Designing a nanobody against ferrous iron transport protein A

The target was ferrous iron transport protein A from Bacillota, a small protein associated with bacterial iron uptake. Its site combined a leucine-rich helix, an exposed strand and the start of a second helix.

Target sequence: MPLYDREQKSLCQIESLPQVSLLKSLGLRQGAVVSVLSKQPLGGPIVIKIGNRHIAIAKDLADQIEVREMN

Starting nanobody (VHH): QVQLQESGGGLVQAGGSLRLSCAASGRPFSPSSGAWFRQTPGKEREFVAAIIGSRWSALYADSVKGRLTISRGNAKNTVSLQMNVLKPDDTAVYYCAADGSSQKGDYAYWGQGTQVTVSS

Co-folded model of the target and the binder:
Amino acid sequence: MPLYDREQKSLCQIESLPQVSLLKSLGLRQGAVVSVLSKQPLGGPIVIKIGNRHIAIAKDLADQIEVREMN
Amino acid sequence: QVQLQESGGGLVQAGGSLRLSCAASGRPFSPSSGAWFRQTPGKEREFVAAIIGSRWSALYADSVKGRLTISRGNAKNTVSLQMNVLKPDDTAVYYCAADGSSQKGDYAYWGQGTQVTVSS
């Protein structure tokens, strides 16, 4: 499921994402755990927490990140 | 072999604007992604913004969203950072980084940094 489709307050694990070293430097890698903090309406950015970072991610990138819900 | 060099830093009043640029030199270099980081004395380097090359998608530290904008550079620049409504807390050394299409795998190249100082 794309990251952008997750609801606020959900906890997710990344299953796949673009293979880019700059994303890895932020901790965005396969197996990483993220939480969704907020999402702007009308296709606006999704804000996630990963580690100690709060990162706003544009919809088109968030659509390329596949996640699974953590139980 | 490839050198990144930041430009556009300096002293500016709070509420003002600056535009940072990042130029590549050395052998030909066609980056797939670019980013800006910043560092204040006594703190670790902090992420600011990145643009990812597959569809040039942007991501930002939440603390700077809506004020700072990363964009692809022109033929001479890898990335640029438009900085608006600057605050004293934005004072830092700004570093650019870029992923190359290098056959050496997942390398990021880094610049030497440019000082941005925002006075109240």
């Amino acid at each position: 499921m794309p990251l952008y489709d997750r609801e606020q307050k959900s906890l997710c694990q990344i299953e796949s994402l673009p293979q880019v070293s700059l994303l890895k430097s932020l901790g965005l890698r396969q197996g990483a755990v993220v939480s969704v903090l907020s999402k702007q309406p009308l296709g606006g950015p999704i804000v996630i927490k990963i580690g100690n970072r709060h990162i706003a991610i544009a919809k088109d990138l968030a659509d390329q990140i596949e996640v699974r819900e953590m139980n | 072999q490839v050198q990144l060099q930041e430009s556009g830093g300096g002293l500016v009043q709070a509420g003002g604007s600056l535009r940072l640029s990042c130029a590549a030199s050395g052998r030909p270099f066609s980056p797939s992604s670019g980013a800006w980081f910043r560092q204040t004395p006594g703190k670790e380097r902090e992420f600011v913004a990145a643009i990812i090359g597959s569809r040039w998608s942007a991501l930002y530290a939440d603390s700077v969203k809506g004020r700072l904008t990363i964009s692809r550079g022109n033929a001479k620049n890898t990335v640029s950072l438009q900085m608006n409504v600057l605050k004293p807390d934005d004072t830092a050394v700004y570093y650019c980084a870029a992923d190359g299409s290098s056959q050496k795998g997942d390398y990021a190249y880094w610049g030497q940094g440019t000082q941005v100082t925002v006075s109240s």

Residues are numbered sequentially along each chain, without an antibody numbering scheme. All structures and effects on binding described here were computed, and none was measured.

At the start, binder residues 58, 60 and 62 formed backbone hydrogen bonds with target Ala58, Ala56 and His54. Binder Phe37 and Phe47, both in the framework, lay against target Leu26, while CDR3 reached target Ser21, Leu22 and Lys24. Each mutant was made from the best design so far, called the reference, and compared with it. All edits were in the binder.

1. G34M in CDR1 with K104G in CDR3 had a negative predicted effect. Position 34 grazed target Leu22 before and after, and Gly104 came marginally near target Gln19 and Lys24, where the lysine had made no steady contact. Packing against target Leu22, Leu23 and Ile55 thinned elsewhere, which may explain the decline.

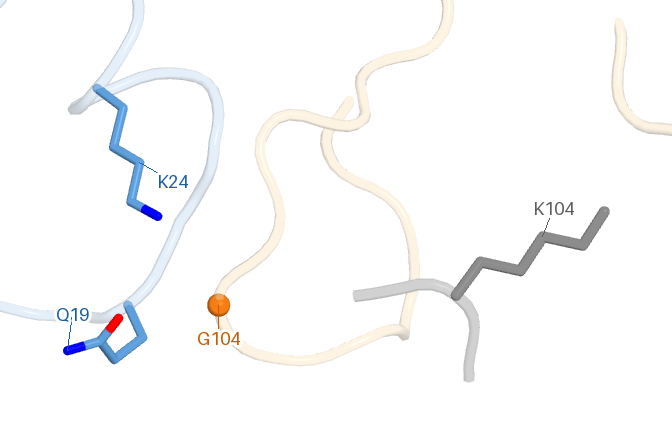
K104G near target Gln19 and Lys24, with the old binder laid onto the new pose; close-ups show old side chains in gray, new ones in orange and target residues in blue. These views use one predicted model apiece and draw its polar contacts as dashes; some don't hold up in repeat predictions, and the text doesn't count them.

2. For S57A in CDR2, the predicted effect was strongly negative. Binder Ser57 had hydrogen-bonded to target Asp60 and rested against target Leu61, whereas the mutant could not be placed reliably. Alanine lacks the hydroxyl, so that bond probably helped anchor the starting design.

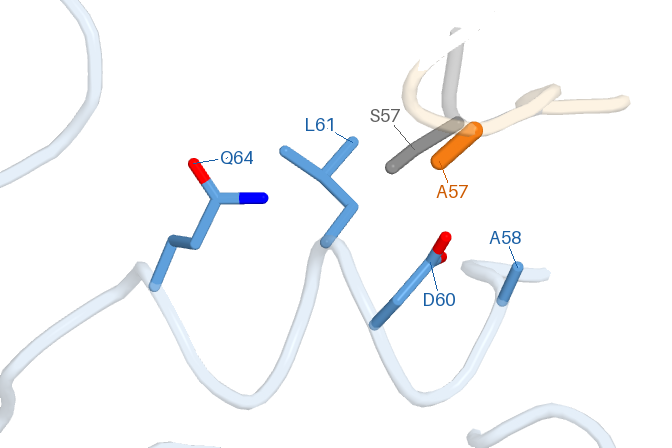
S57A laid onto the earlier pose, beside target Asp60 and Leu61.

3. S33G and G34R, both in CDR1, were together predicted to be neutral. Position 33 still skimmed target Val20 and Leu22, and even a long arginine at 34 only brushed Leu22. Some contacts elsewhere disappeared without evident cost, and the reference was kept.

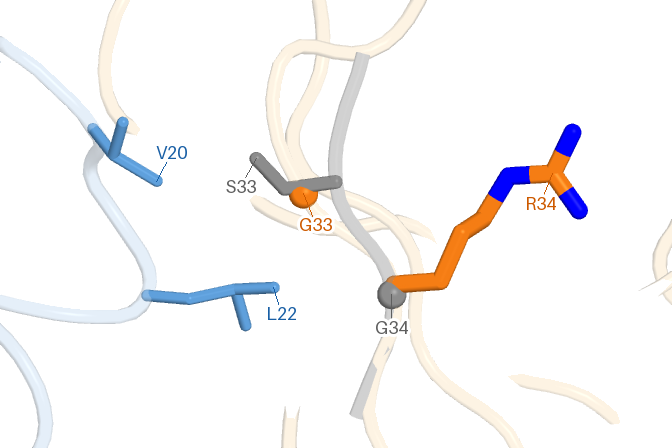
S33G and G34R with target Val20 and Leu22.

4. The CDR1 pair S33I and A35N had a large negative predicted effect. Binder Ala35 had packed against target Leu22, with binder Ser33 just reaching it, but no dependable complex emerged for the mutant. A polar amide facing leucine, or crowding by isoleucine, could have been responsible.

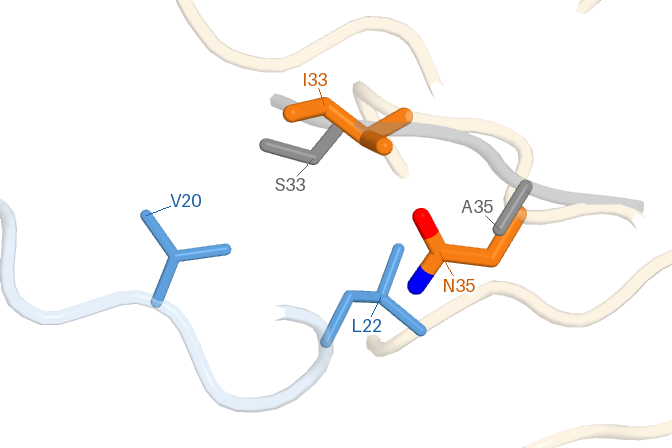
S33I and A35N laid onto the earlier pose, near target Val20 and Leu22.

5. With A58G and L59F in CDR2, the prediction was again strongly negative. Binder Ala58 had paired with the target backbone, and binder Leu59 had nestled among target Leu23, Ile55, Ile57 and Leu61. The mutant's placement was uncertain. Glycine may have loosened the strand, or the aromatic ring may have overfilled the hydrophobic patch.

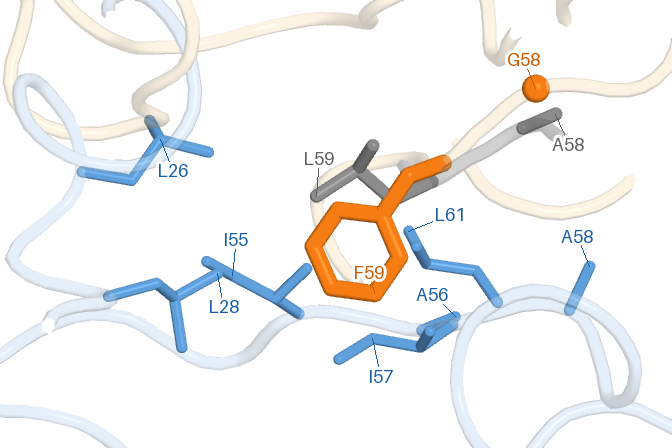
A58G and L59F laid onto the earlier pose, with target Ile55, Ile57, Ala58 and Leu61.

6. L59I in CDR2 with A108R in CDR3 proved strongly negative in the prediction. No credible binding geometry remained. Isoleucine branches closer to the backbone than leucine and may have fitted the patch poorly, while arginine brought bulk and charge where alanine had skirted target Ser21 and Leu22. Neither edit could be blamed alone.

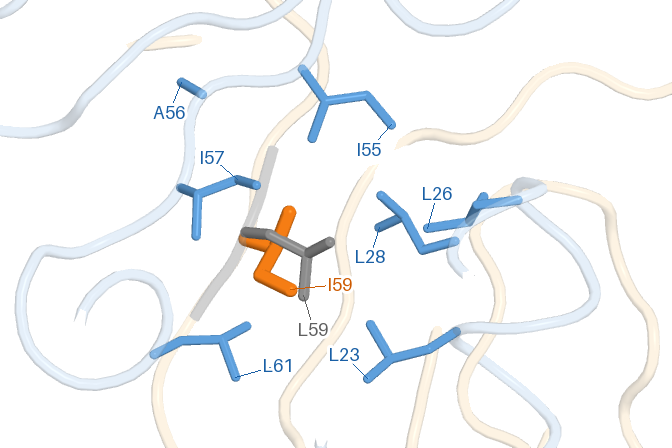
L59I laid onto the earlier pose, among target Leu23, Ile55, Ile57 and Leu61.

7. The predicted effect of A98I and A108R, both in CDR3, was also strongly negative. Both alanines had lightly touched target Leu22, and the mutant had no trustworthy pose. Sharing Arg108 with the previous mutant made that residue a suspect, although it was never tested alone.

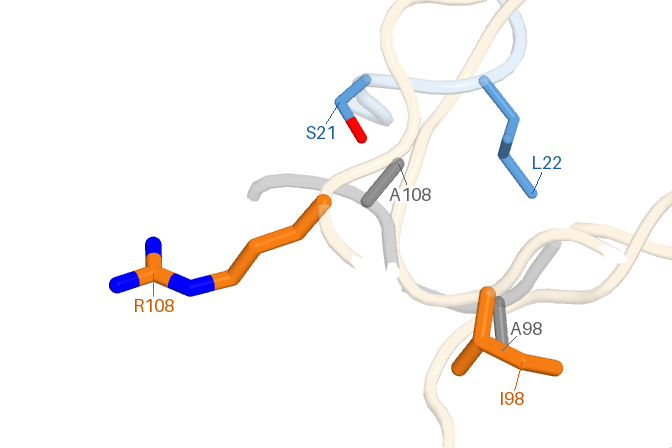
A98I and A108R laid onto the earlier pose, near target Ser21 and Leu22.

8. D99E with D106N in CDR3 gave a large negative predicted effect. Binder Asp99 had hydrogen-bonded to target Ser21 and the backbone of Ser21 and Leu22, and binder Asp106 had formed a salt bridge with target Lys24. Lengthening one acid and neutralizing the other plausibly disturbed these links, and the mutant could not be positioned with confidence.

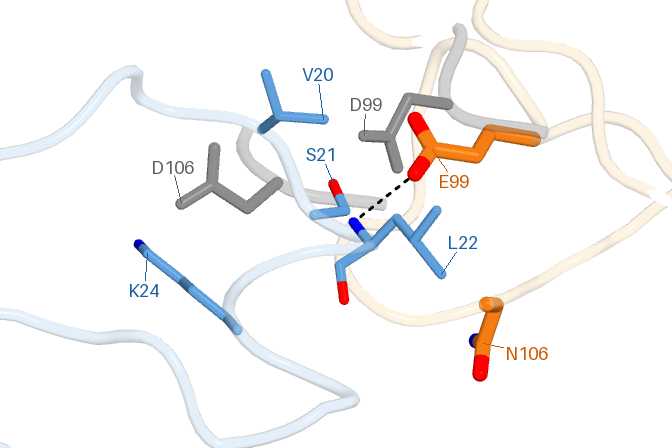
D99E and D106N with target Ser21, Leu22 and Lys24.

9. S57D in CDR2 with A97M in CDR3 was negative in the prediction. Binder Asp57 gained a hydrogen bond to target Gln64, but set its negative charge beside target Asp60, the serine's former partner. Binder Met97 packed on target Leu22 more fully than alanine had, while binder Asp99 lost some contacts. Charge repulsion may have outweighed the gains.

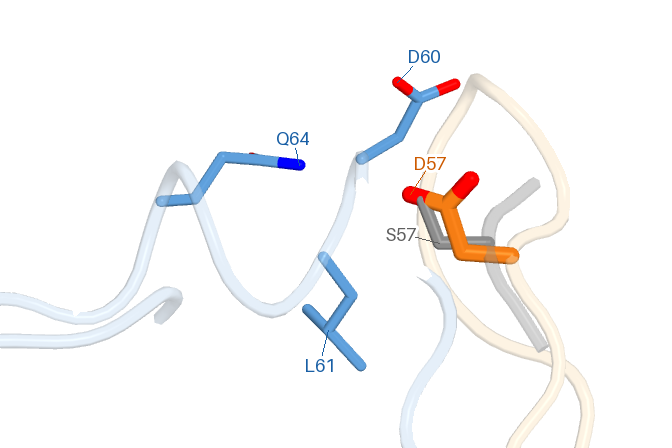
S57D with target Asp60, Leu61 and Gln64.

10. A58L in CDR2 with Y107G in CDR3 had a positive predicted effect, and this mutant became the reference. Binder Leu58 kept the backbone bond to target Ala58, position 107 still only grazed target Ser21, and binder Leu59 lost touch with target Leu23. These contacts did not explain the gain or assign it to either edit.

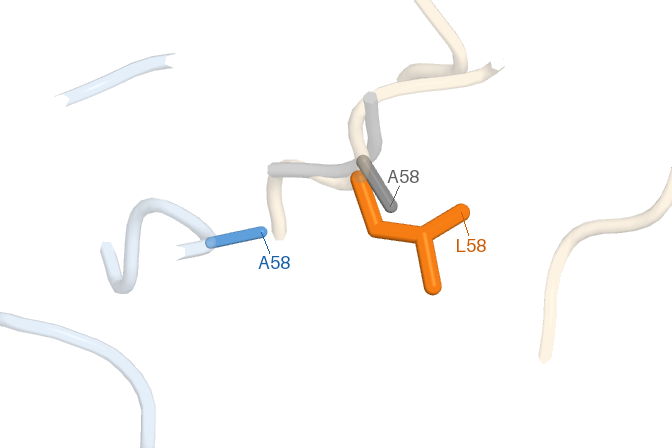
A58L opposite target Ala58.

11. L59F, now alone, had a strongly negative predicted effect. Leucine had fitted against target Ile55, Ile57 and Leu61, whereas phenylalanine left no reliable complex. Together with mutants 5 and 6, this suggested that the patch required a particular shape as well as hydrophobicity.

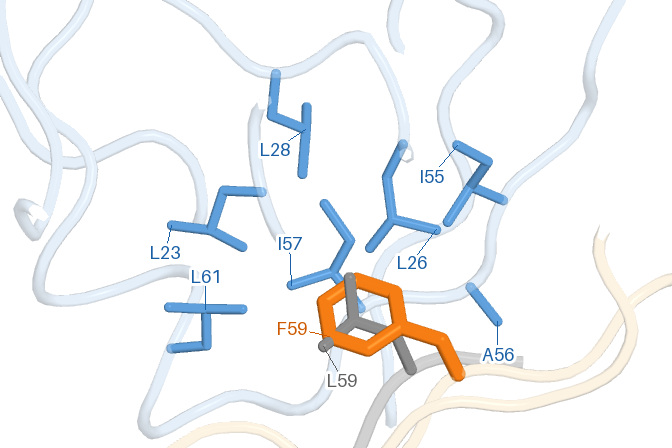
L59F with target Ile55, Ile57 and Leu61.

12. For A108L in CDR3, the predicted effect was positive, and the edit was carried forward. Where alanine had scarcely reached target Ser21 and Leu22, leucine packed against both, and binder Ile52 also gained contact with Leu22. A larger, uncharged side chain probably covered this part of the helix better.

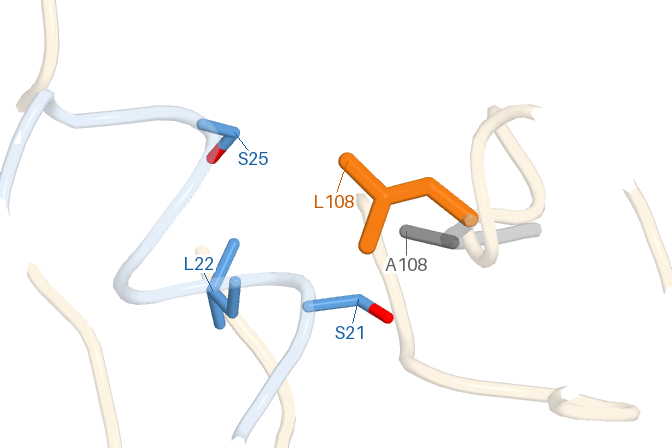
A108L with target Ser21, Leu22 and Ser25.

13. G34M in CDR1 with D106P in CDR3 was predicted to be neutral, so the reference stayed. Methionine, like glycine, merely brushed target Leu22. In this reference, binder Asp106 had only a faint contact with target Ser21, which proline gave up. Binder Leu59 also lost its packing on target Ile57.

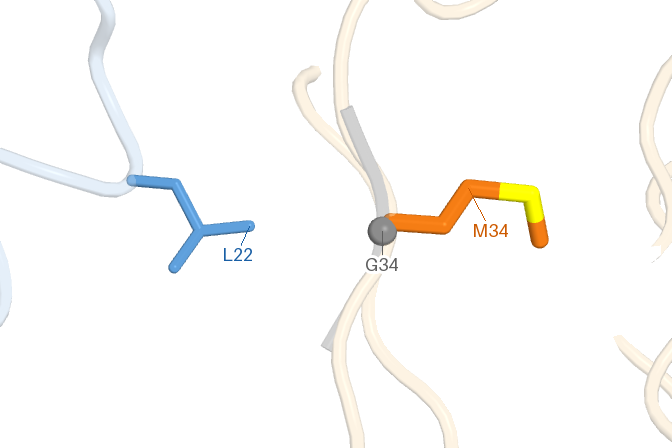
G34M beside target Leu22.

14. D106P alone made no appreciable predicted difference and was not retained. Losing the faint contact with target Ser21 apparently cost little, so the acid was dispensable in this reference. Comparison with mutant 13 implied that G34M had contributed little there too.

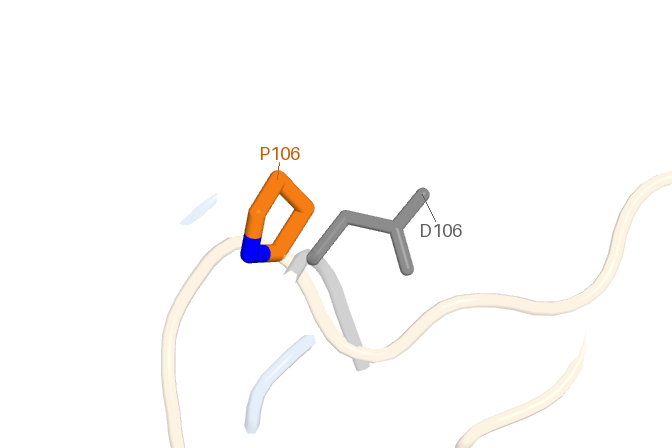
D106P, with no target residue close enough to be drawn.

15. The CDR2 edits A50T and R55L had a large negative predicted effect. Binder Arg55 had lain at the fringe of target Asp60 and Gln64, whereas leucine packed on target Pro18. Threonine just reached target Leu22, which alanine had not steadily touched, and binder Phe37 lost its packing on target Leu26. The interface may have shifted unfavorably.

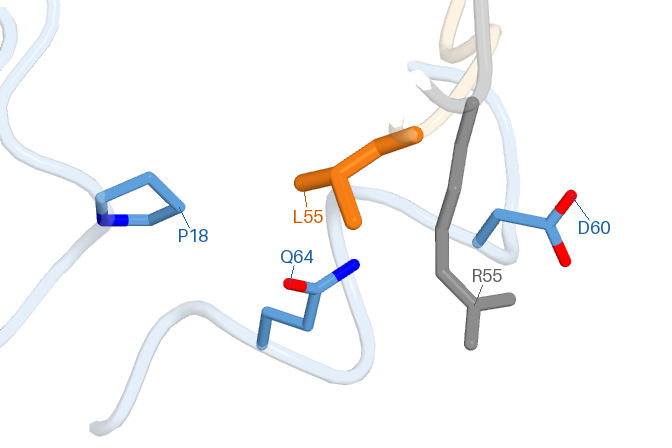
R55L with target Pro18, Asp60 and Gln64.

16. When R55L was paired with G107N in CDR3, the predicted effect was negative. Binder Leu55 made no steady contact, position 107 still skimmed target Ser21, and binder Gly105 gained a backbone hydrogen bond to that serine. Both R55L mutants fared worse, hinting that a positive charge near target Asp60 helped, though neither isolated the edit.

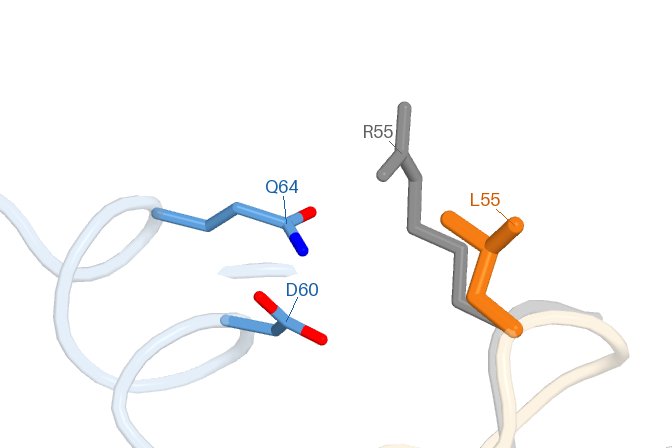
R55L with target Asp60 and Gln64.

17. S57A in CDR2 with L108Q in CDR3 came out negative in the prediction. Alanine still rested on target Leu61 but lost the bond to target Asp60. Glutamine traded leucine's packing on target Ser21 and Leu22 for a hydrogen bond to target Ser25. Both losses probably counted, although a defined pose survived here, unlike in mutant 2.

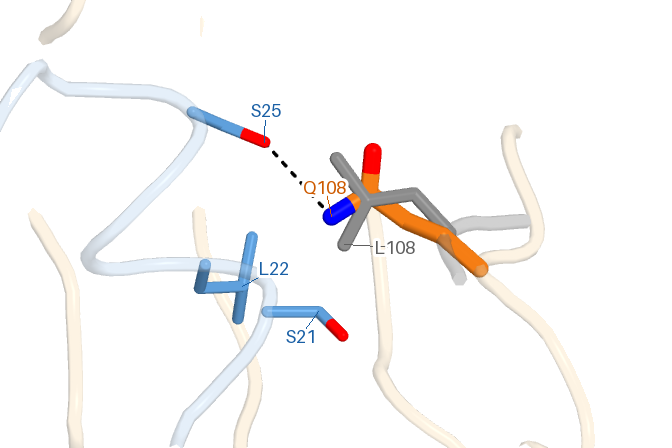
L108Q with target Ser21, Leu22 and Ser25.

18. W56N in CDR2 with Q103G in CDR3 had a positive predicted effect, and both edits were kept. Neither position steadily touched the target before or after, so direct contacts offered no explanation. A change in loop conformation was one possibility.

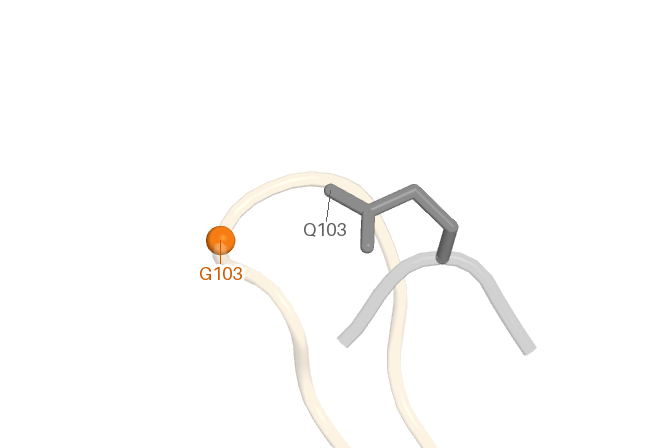
Q103G, with the old binder laid onto the new pose and no target residue close enough to be drawn.

Mutant 18 was the best design overall, carrying W56N, A58L, Q103G, Y107G and A108L. Its predicted improvement over the start was large, and its interface was modelled with confidence.

Final sequence: QVQLQESGGGLVQAGGSLRLSCAASGRPFSPSSGAWFRQTPGKEREFVAAIIGSRNSLLYADSVKGRLTISRGNAKNTVSLQMNVLKPDDTAVYYCAADGSSGKGDGLYWGQGTQVTVSS

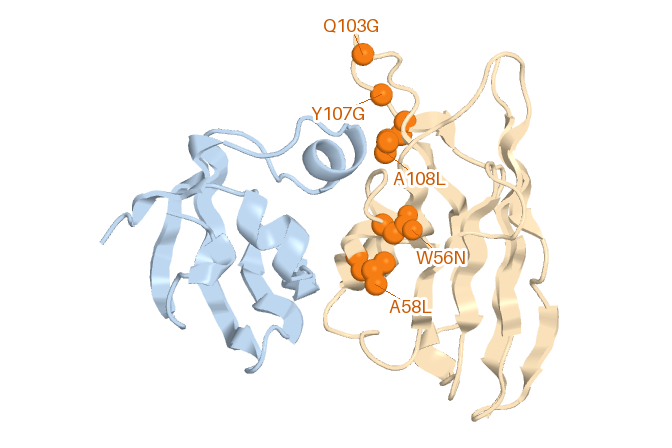
The final complex, with the target in pale blue, the binder in pale orange and side chains that differ from the start as orange spheres.

The predictions favored a binder that paired its backbone with target His54, Ala56 and Ala58 through positions 62, 60 and 58, and covered the neighboring hydrophobic surface. Binder Leu59 suited the patch of target Leu23, Ile55, Ile57 and Leu61, while binder Phe37 and Phe47 covered target Leu26. Around target Leu22, the preferred arrangement had small residues at binder positions 33 and 35, isoleucine at 52 and leucine at 108. Binder Ser57 supplied a small, neutral hydrogen-bond donor to target Asp60. Binder Asp106 formed a salt bridge with target Lys24 in the final model, but had been replaceable earlier.

The clearest predicted liabilities were phenylalanine at binder position 59 and loss of the hydroxyl at 57. On the weaker evidence of paired edits, the predictions also discouraged an acid at 57, isoleucine at 59, charged or polar residues at 108, replacing binder Arg55 with leucine, and altering binder Asp99 and Asp106 together.